Side-chain preferences of a minibinder against the glycerol-3-phosphate responsive antiterminator

The site on the glycerol-3-phosphate responsive antiterminator posed a mixed chemical problem. Its helices and loops placed leucine, valine and phenylalanine side chains among histidines, arginines and aspartates, so a binder had to cover nonpolar surface without burying charges that lacked a partner. All structures and binding effects described here were computed, and none was measured.

Target sequence: MGAMTEGPGLPRVLYSVRDRLPPTGDGEGLLFHDLSLTDLIRLSSAAARPAVVDLDSVEGLFPDAAALTFVADRLGIRMVITRRPALALRAAGQGFLALLNVHCLDSTGFERALEGHPGEPVGTAVSPGVVLEHLAPTQRRSLPLPVVAYGLVRRREDVESALAAGAAAVMTTAASGQQPPADPRRRGARHS

Starting minibinder, 63 residues: MMTKKEKKKRKKYLKKREKKLKKIIEKNLPNYKEYSDPDDVPDEMLEILKAYFKTIFELRRLL

Predicted starting complex, target first:
Amino acid sequence: MGAMTEGPGLPRVLYSVRDRLPPTGDGEGLLFHDLSLTDLIRLSSAAARPAVVDLDSVEGLFPDAAALTFVADRLGIRMVITRRPALALRAAGQGFLALLNVHCLDSTGFERALEGHPGEPVGTAVSPGVVLEHLAPTQRRSLPLPVVAYGLVRRREDVESALAAGAAAVMTTAASGQQPPADPRRRGARHS
Amino acid sequence: MMTKKEKKKRKKYLKKREKKLKKIIEKNLPNYKEYSDPDDVPDEMLEILKAYFKTIFELRRLL
């Protein structure tokens, strides 16, 4: 029995990028999230590939068709995550690897988010990623592929657990070398 | 292979645990539903969130 999928072009580990580029090895990639557009431009210009952008969490970039054009043409990035089903479908139609971000903050929210999923060729980012191993087998099998574990994966044991649960890739802060200070920042609060 | 009795006892435990964990989360991280990044979450609250998610999905499997 295979994993929940082999994501074409997806490495099995995606390191979090917000304010600095972590070192990466063979079979590893980067996921840009929760950063300003200025930082996205600066960091992605120096970054190795493969790279993924969470379009919903780039301060100064509205997640729409123009954002897709921008990240593809200016940044050379064709792998994206978004909570917006229509945008994810559009991205897939334009040749992106597109993942719908399914927020699993409670079991009801998971079911609603999955009901709105456009299906293949759009894959799934499960947020928080640590939830993937706790989904019922039928729920895990229903996730359109590829499946990425995205969120709250800070420790290597959590990376291993998500991979064992069938994730094609796991986003993690485990190899960033440093945890940010425990002073929370508001997401997207830099604009008013 | 849980019996009906064990399942009922487990559900009752998990419901109590869910309520307790939810209260702690809402007090300390009222905006937790907007987080996608573990680095915005203190280490102690990360473990509480992980326990909470495990609890609610396990409870769902027993219903």

The binder met the target through its second and third helices and the loop between them. Each design was made from, and compared with, the best design so far, called the baseline.

Mutating binder Asp43 to Asn and Phe57 to Trp likely made a tighter binder than the starting design. Both positions lay in the third helix. Asn43 replaced a salt bridge to target Arg154 with a hydrogen bond. Trp57 kept the phenylalanine's contacts with target Cys104, Val131, His134 and Leu135 and also reached Ser107 and Phe110. The larger ring may have filled this patch better, although the two effects were not separated. Both mutations entered the baseline.

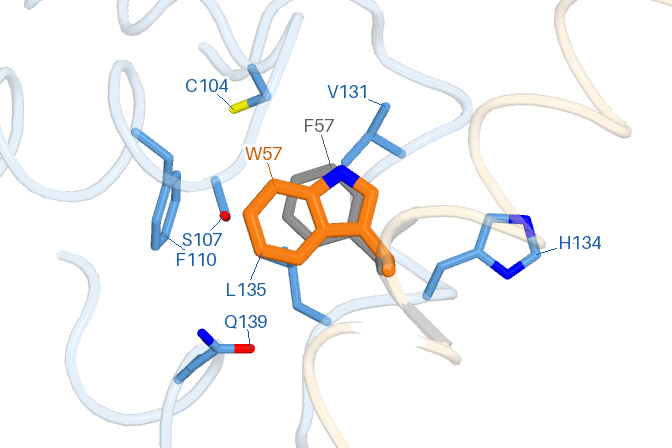
Phe57 to Trp beside target Cys104, Phe110, Val131 and His134, with the old side chain gray, the new one orange and target residues blue. Only one of the repeated predictions is pictured each time, with dashes for its possible hydrogen bonds; the discussion ignores those that don't recur across predictions.

Leu46 to Ala with Lys50 to Met, in the third helix, was a large predicted loss for binding. Alanine still touched target Arg154 but no longer reached Leu152. Methionine stayed against target Val130 but could not replace the lysine's salt bridge to Asp158. The binder also shifted, plausibly because it had lost both nonpolar contact and a charge pair.

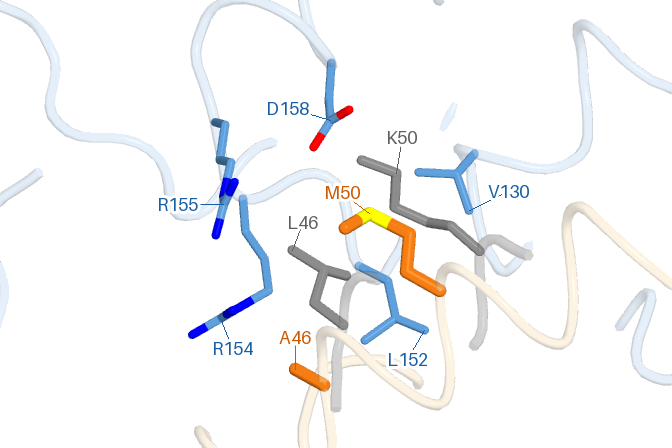
Leu46 to Ala and Lys50 to Met, with target Val130, Leu152 and Asp158.

Following Glu47 to Lys and Lys54 to Tyr in the same helix, predicted binding was greatly reduced. Glu47 had paired with target Arg155, and Lys54 had rested against target His134. The variant could not be placed reliably, so repulsion between the new lysine and Arg155 remained only a possible cause.

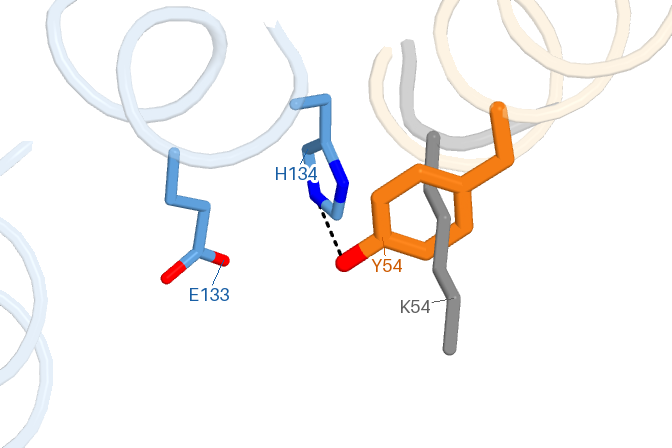
Lys54 to Tyr, with target Glu133 and His134.

With Asp40 to Gly in the loop and Asn43 to Leu just beyond it, modelled binding weakened. Glycine gave up a salt bridge to target Arg18, and leucine lost the hydrogen bond to target Arg154 without finding another lasting contact. Binder Glu47 also parted from target Arg155, suggesting that this polar edge had lost useful partners.

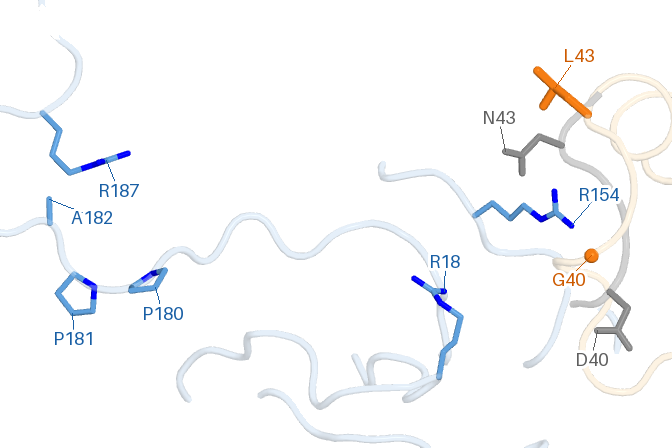
Asp40 to Gly and Asn43 to Leu, with target Arg18 and Arg154.

The affinity of the design carrying Pro38 to Gln and Ile56 to Val was estimated to be close to that of the baseline. Pro38, ending the second helix, had lain against target Leu152, which glutamine only grazed. In the third helix, either residue at position 56 merely brushed target Leu105 and Asp106. The baseline was retained.

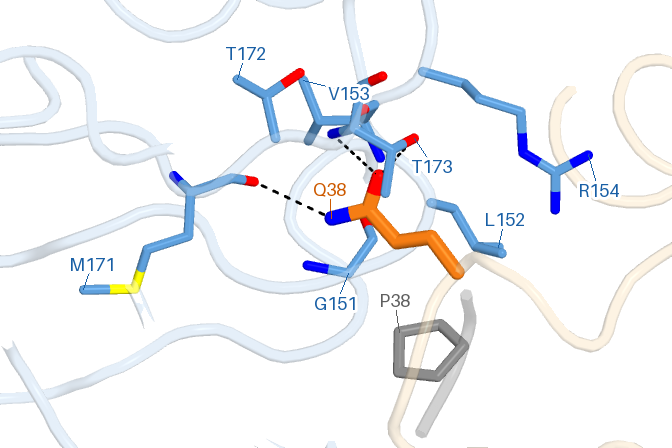
Pro38 to Gln near target Leu152 and Arg154, with the old binder laid onto the new pose.

Pro42 to Val and Lys54 to Gln were introduced together, and computed affinity decreased sharply. Pro42, in the loop, had made no persistent target contact, whereas Lys54 had touched target His134. Altered loop geometry or loss of that contact might have been responsible, but no dependable bound structure emerged to distinguish them.

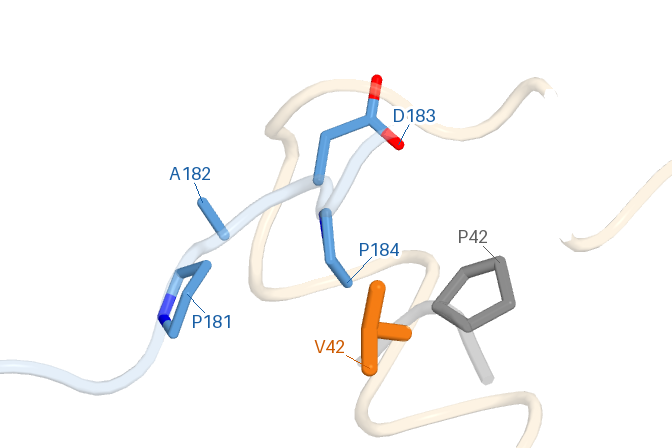
Pro42 to Val near target Pro181 to Pro184, with the variant laid onto the earlier pose.

Leu49 to Tyr with Trp57 to Lys, both in the third helix, likely made a much looser binder. Leu49 had contacted target Leu152, and Trp57 had covered the patch around target Phe110 and Val131. A flexible, charged lysine would be expected to suit that patch poorly, though the variant's placement was too uncertain to confirm this.

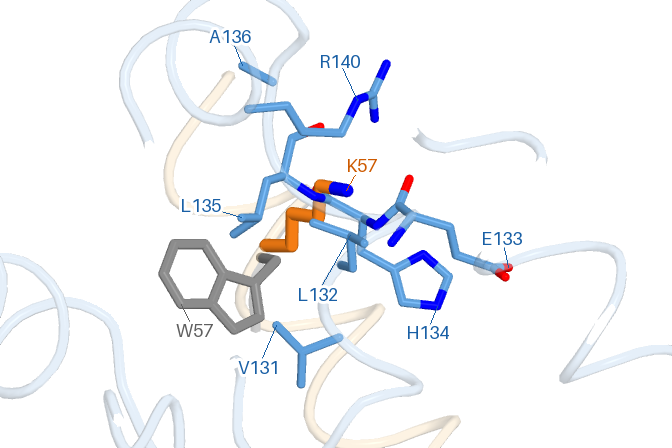
Trp57 to Lys near target Val131, His134 and Leu135, with the variant laid onto the earlier pose.

Glu47 to Gln with Ile56 to Trp was a large loss for predicted binding. Glutamine removed the charge that had paired with target Arg155, while tryptophan added bulk where isoleucine had skimmed target Leu105 and Asp106. Without a reliable model of the complex, the cause stayed unresolved.

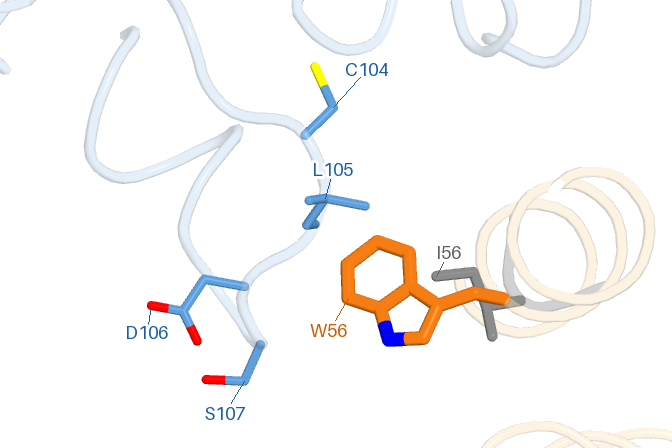
Ile56 to Trp, with target Leu105 and Asp106.

Following Ser36 to Val and Pro38 to Gln in the second helix, predicted binding was enhanced. Ser36 had lacked a stable partner in the baseline, whereas valine settled against target His103, Leu105, Ser127 and Pro128. Gln38 kept only a glancing contact with target Leu152. The binder shifted, and its Asp37 exchanged a salt bridge with target Arg18 for hydrogen bonds to Asn101 and His103. Valine's added packing offered a plausible explanation, but it was not tested alone. Both mutations were carried forward.

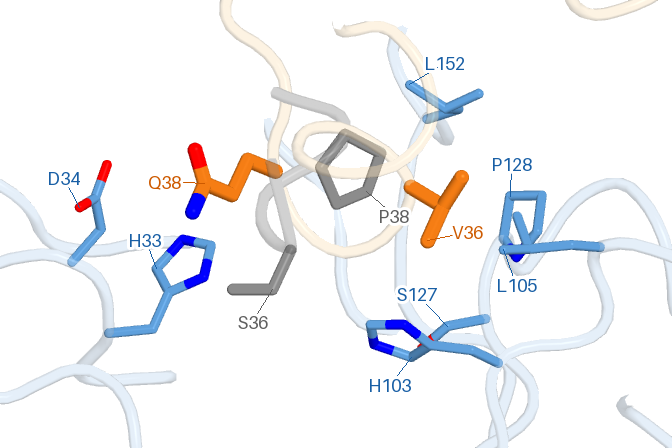
Ser36 to Val and Pro38 to Gln near target His103, Leu105, Pro128 and Leu152, with the old binder laid onto the new pose.

With Ile56 to Val and Arg60 to Ser in the third helix, modelled binding improved. Valine rested on target Asp106, where isoleucine had only brushed Leu105. Serine gave up the arginine's hydrogen bond and most of its contact with target Ser107. These contacts did not clearly explain the gain. The design became the baseline.

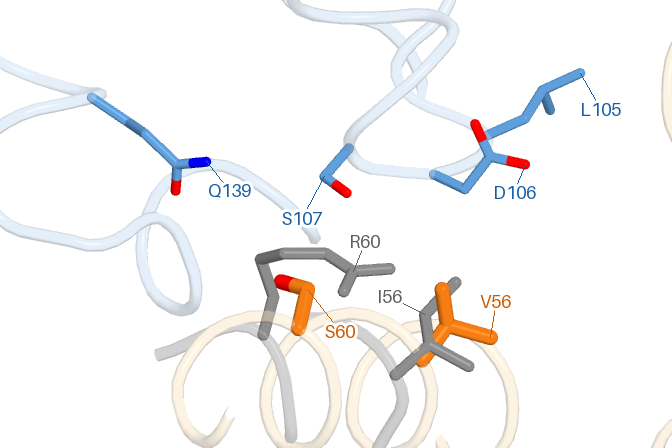
Ile56 to Val and Arg60 to Ser, with target Leu105, Asp106 and Ser107.

For Asp40 to Asn with Leu49 to Gln, the estimated affinity was near that of the baseline. Asparagine removed a negative charge that now lay near target Asp34 but found no regular partner, and glutamine preserved the leucine's contact with target Leu152. Both positions appeared to tolerate a neutral amide, and neither mutation was kept.

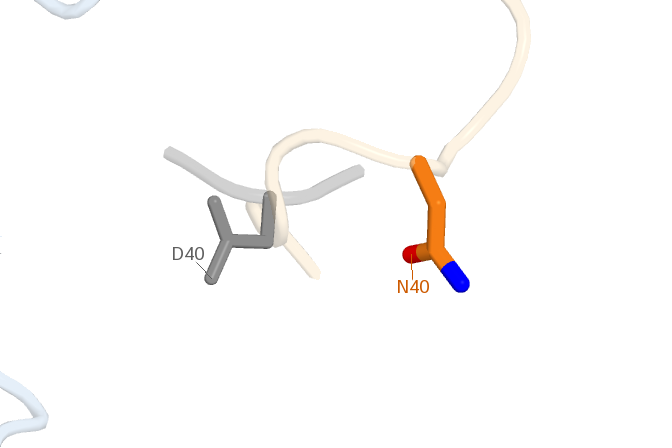
Asp40 to Asn, with the old binder laid onto the new pose and no target residue close enough to draw.

When Trp57 to Tyr was combined with Ser60 to Tyr, computed affinity fell far below the baseline. Tyr57 hydrogen-bonded to the backbone of target Cys104, as tryptophan had, and to that of Asp106, but lost contact with Ser107 and Phe110. Tyr60 reached further than serine, touching target Ser107 and Gln139 and hydrogen-bonding to Glu111. The new bonds apparently did not offset reduced coverage at position 57, added bulk at position 60, or both.

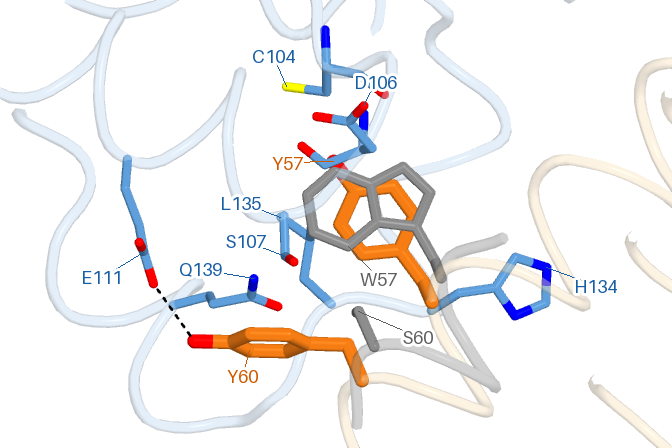
Trp57 to Tyr and Ser60 to Tyr, with target Cys104, Asp106, Ser107 and Glu111.

Asp37 to Asn with Glu47 to Asp likely made the binder neither tighter nor looser. Asn37 kept the hydrogen bonds to target His33, Asn101 and His103 while removing a like charge near target Asp54. Asp47 still paired with target Arg155, suggesting that a shorter acid could serve there. The baseline did not change.

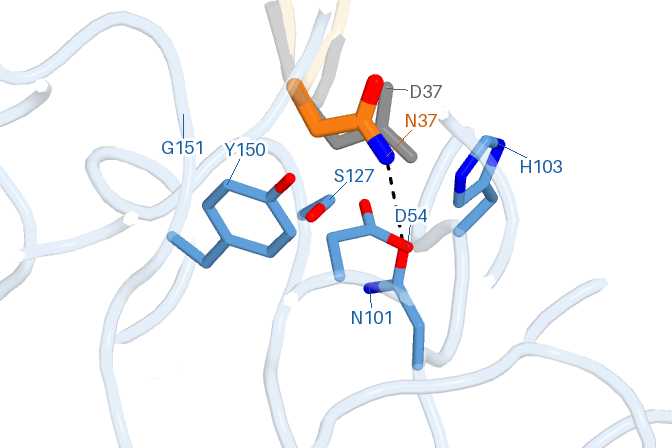
Asp37 to Asn, with target Asp54, Asn101 and His103.

Leu29 to Ile with Asp37 to Leu was a predicted gain for binding. Position 29, in a binder loop, made no sustained target contact in either form. Leu37 traded the aspartate's hydrogen bonds and its proximity to target Asp54 for packing against His103, Leu105 and Ser127. Binder Asp39 gained a salt bridge to target Arg154, while binder Val36 left target His103 and Ser127. Since the earlier Asn37 design had changed little, nonpolar packing seemed a likelier explanation than charge removal alone, though Ile29 may have contributed. Both mutations joined the baseline.

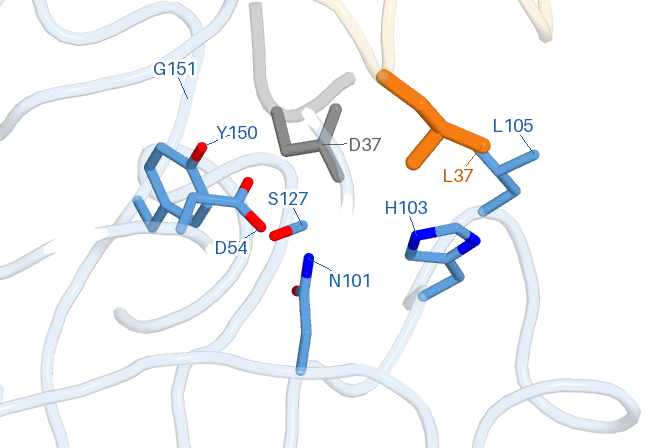
Asp37 to Leu, with target His103, Leu105 and Ser127.

Following Lys50 to Asn and Ser60 to Leu, modelled binding was strongly reduced. Asn50 still touched target Val130 but lost the salt bridge to Asp158, while Leu60 made fuller contact with target Ser107. As in the Met50 design, a large loss accompanied removal of that bridge, although a larger residue at position 60 could also have been costly.

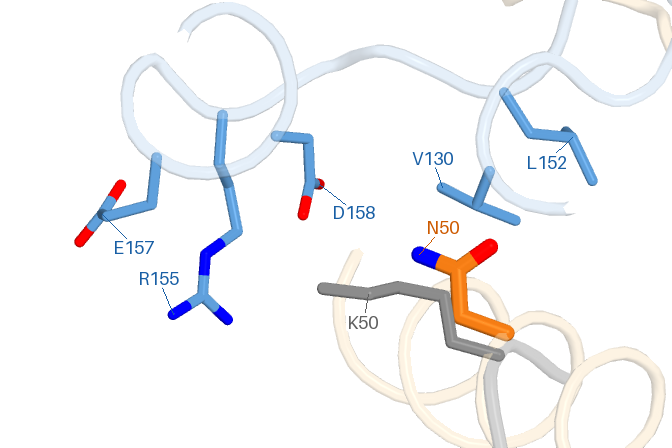
Lys50 to Asn, with target Val130, Arg155 and Asp158.

With Val41 to Tyr in the loop and Arg61 to Trp in the third helix, predicted binding weakened. Tyr41 kept the backbone hydrogen bond to target Arg154 and added contact with Leu152. Trp61 lay against target Ala136 and Pro137 but lost the arginine's hydrogen bond to the His134 backbone. Binder Asp39 also lost its bond to the backbone of target Leu152, so the added packing may not have repaid the polar losses.

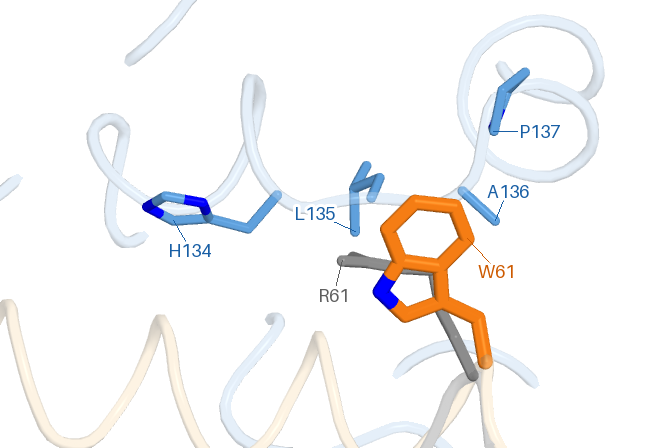
Arg61 to Trp, with target His134, Ala136 and Pro137.

The affinity of the design with Lys33 to Phe and Leu37 to Phe, both in the second helix, was estimated to be lower than that of the baseline. Both original side chains had rested on target Leu105. Phe33 scarcely reached it, and Phe37 contacted target Pro128 instead while keeping His103 and Ser127. The rigid rings may have fitted this surface less well than aliphatic chains.

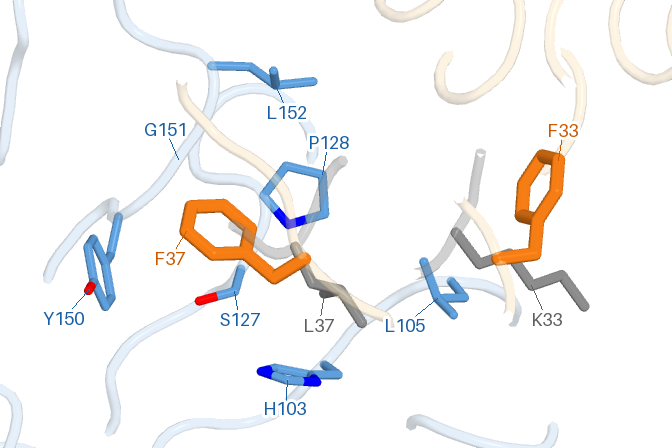
Lys33 to Phe and Leu37 to Phe, with target His103, Leu105 and Pro128.

Asp39 to Tyr and Asn43 to Tyr were placed on the binder, and computed affinity decreased. Tyr39, in the loop, spread across target Ser16, His33, Gly151, Thr172 and Thr173 but forfeited the salt bridge to Arg154. Tyr43 touched target Arg155 in place of hydrogen-bonding to Arg154. Broader contact apparently failed to compensate for removing these side-chain partners of Arg154.

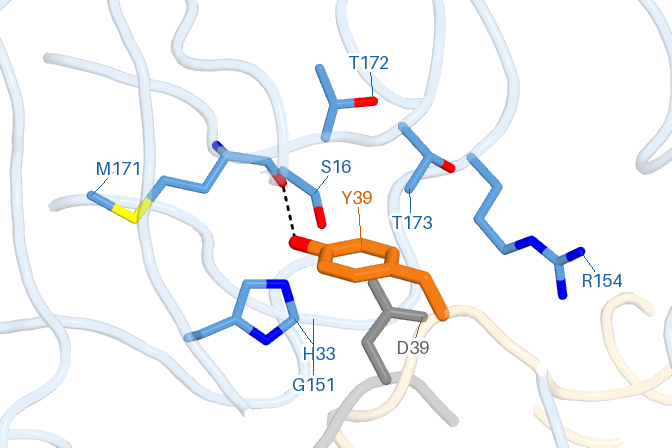
Asp39 to Tyr near target His33, Arg154 and Thr173, with the old binder laid onto the new pose.

The best design overall carried Leu29 to Ile, Ser36 to Val, Asp37 to Leu, Pro38 to Gln, Asp43 to Asn, Ile56 to Val, Phe57 to Trp and Arg60 to Ser. It was predicted to bind far better than the starting design, with a confidently modelled interface.

Final sequence: MMTKKEKKKRKKYLKKREKKLKKIIEKNIPNYKEYVLQDDVPNEMLEILKAYFKTVWELSRLL

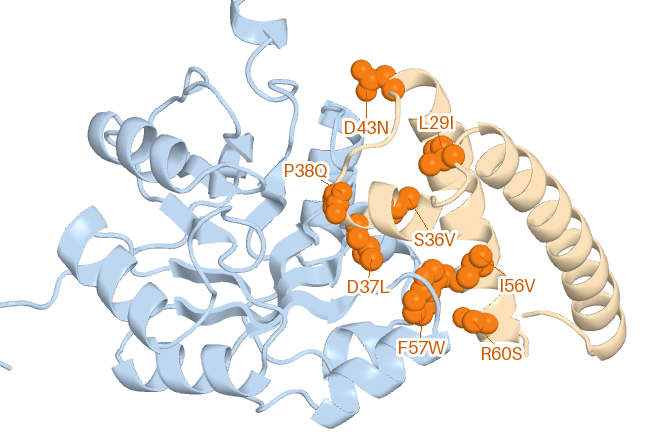
The final complex, with the target pale blue, the binder pale orange and side chains that differ from the start as orange spheres.

Because mutations came in pairs, the preferences of single positions remained inferences. The predictions favored a binder with two nonpolar anchors: tryptophan at position 57, spanning target Cys104, Phe110, Val131 and Leu135, and aliphatic Val36 and Leu37 on the surface around target Leu105 and Pro128. Binder Phe53, never varied, and Leu46 extended this packing over target Val131 and Leu152.

Around these anchors, the predictions favored complementary polar groups: binder Asp39 and Asn43 for target Arg154, an acid at position 47 for target Arg155, Lys50 for target Asp158, and Lys54 and Arg61 beside target His134. Small residues were preferred at binder positions 56 and 60. The predictions disfavored designs that replaced Trp57, shortened Leu46, removed the charges at positions 47, 50 or 54, or exchanged established polar contacts for aromatic bulk.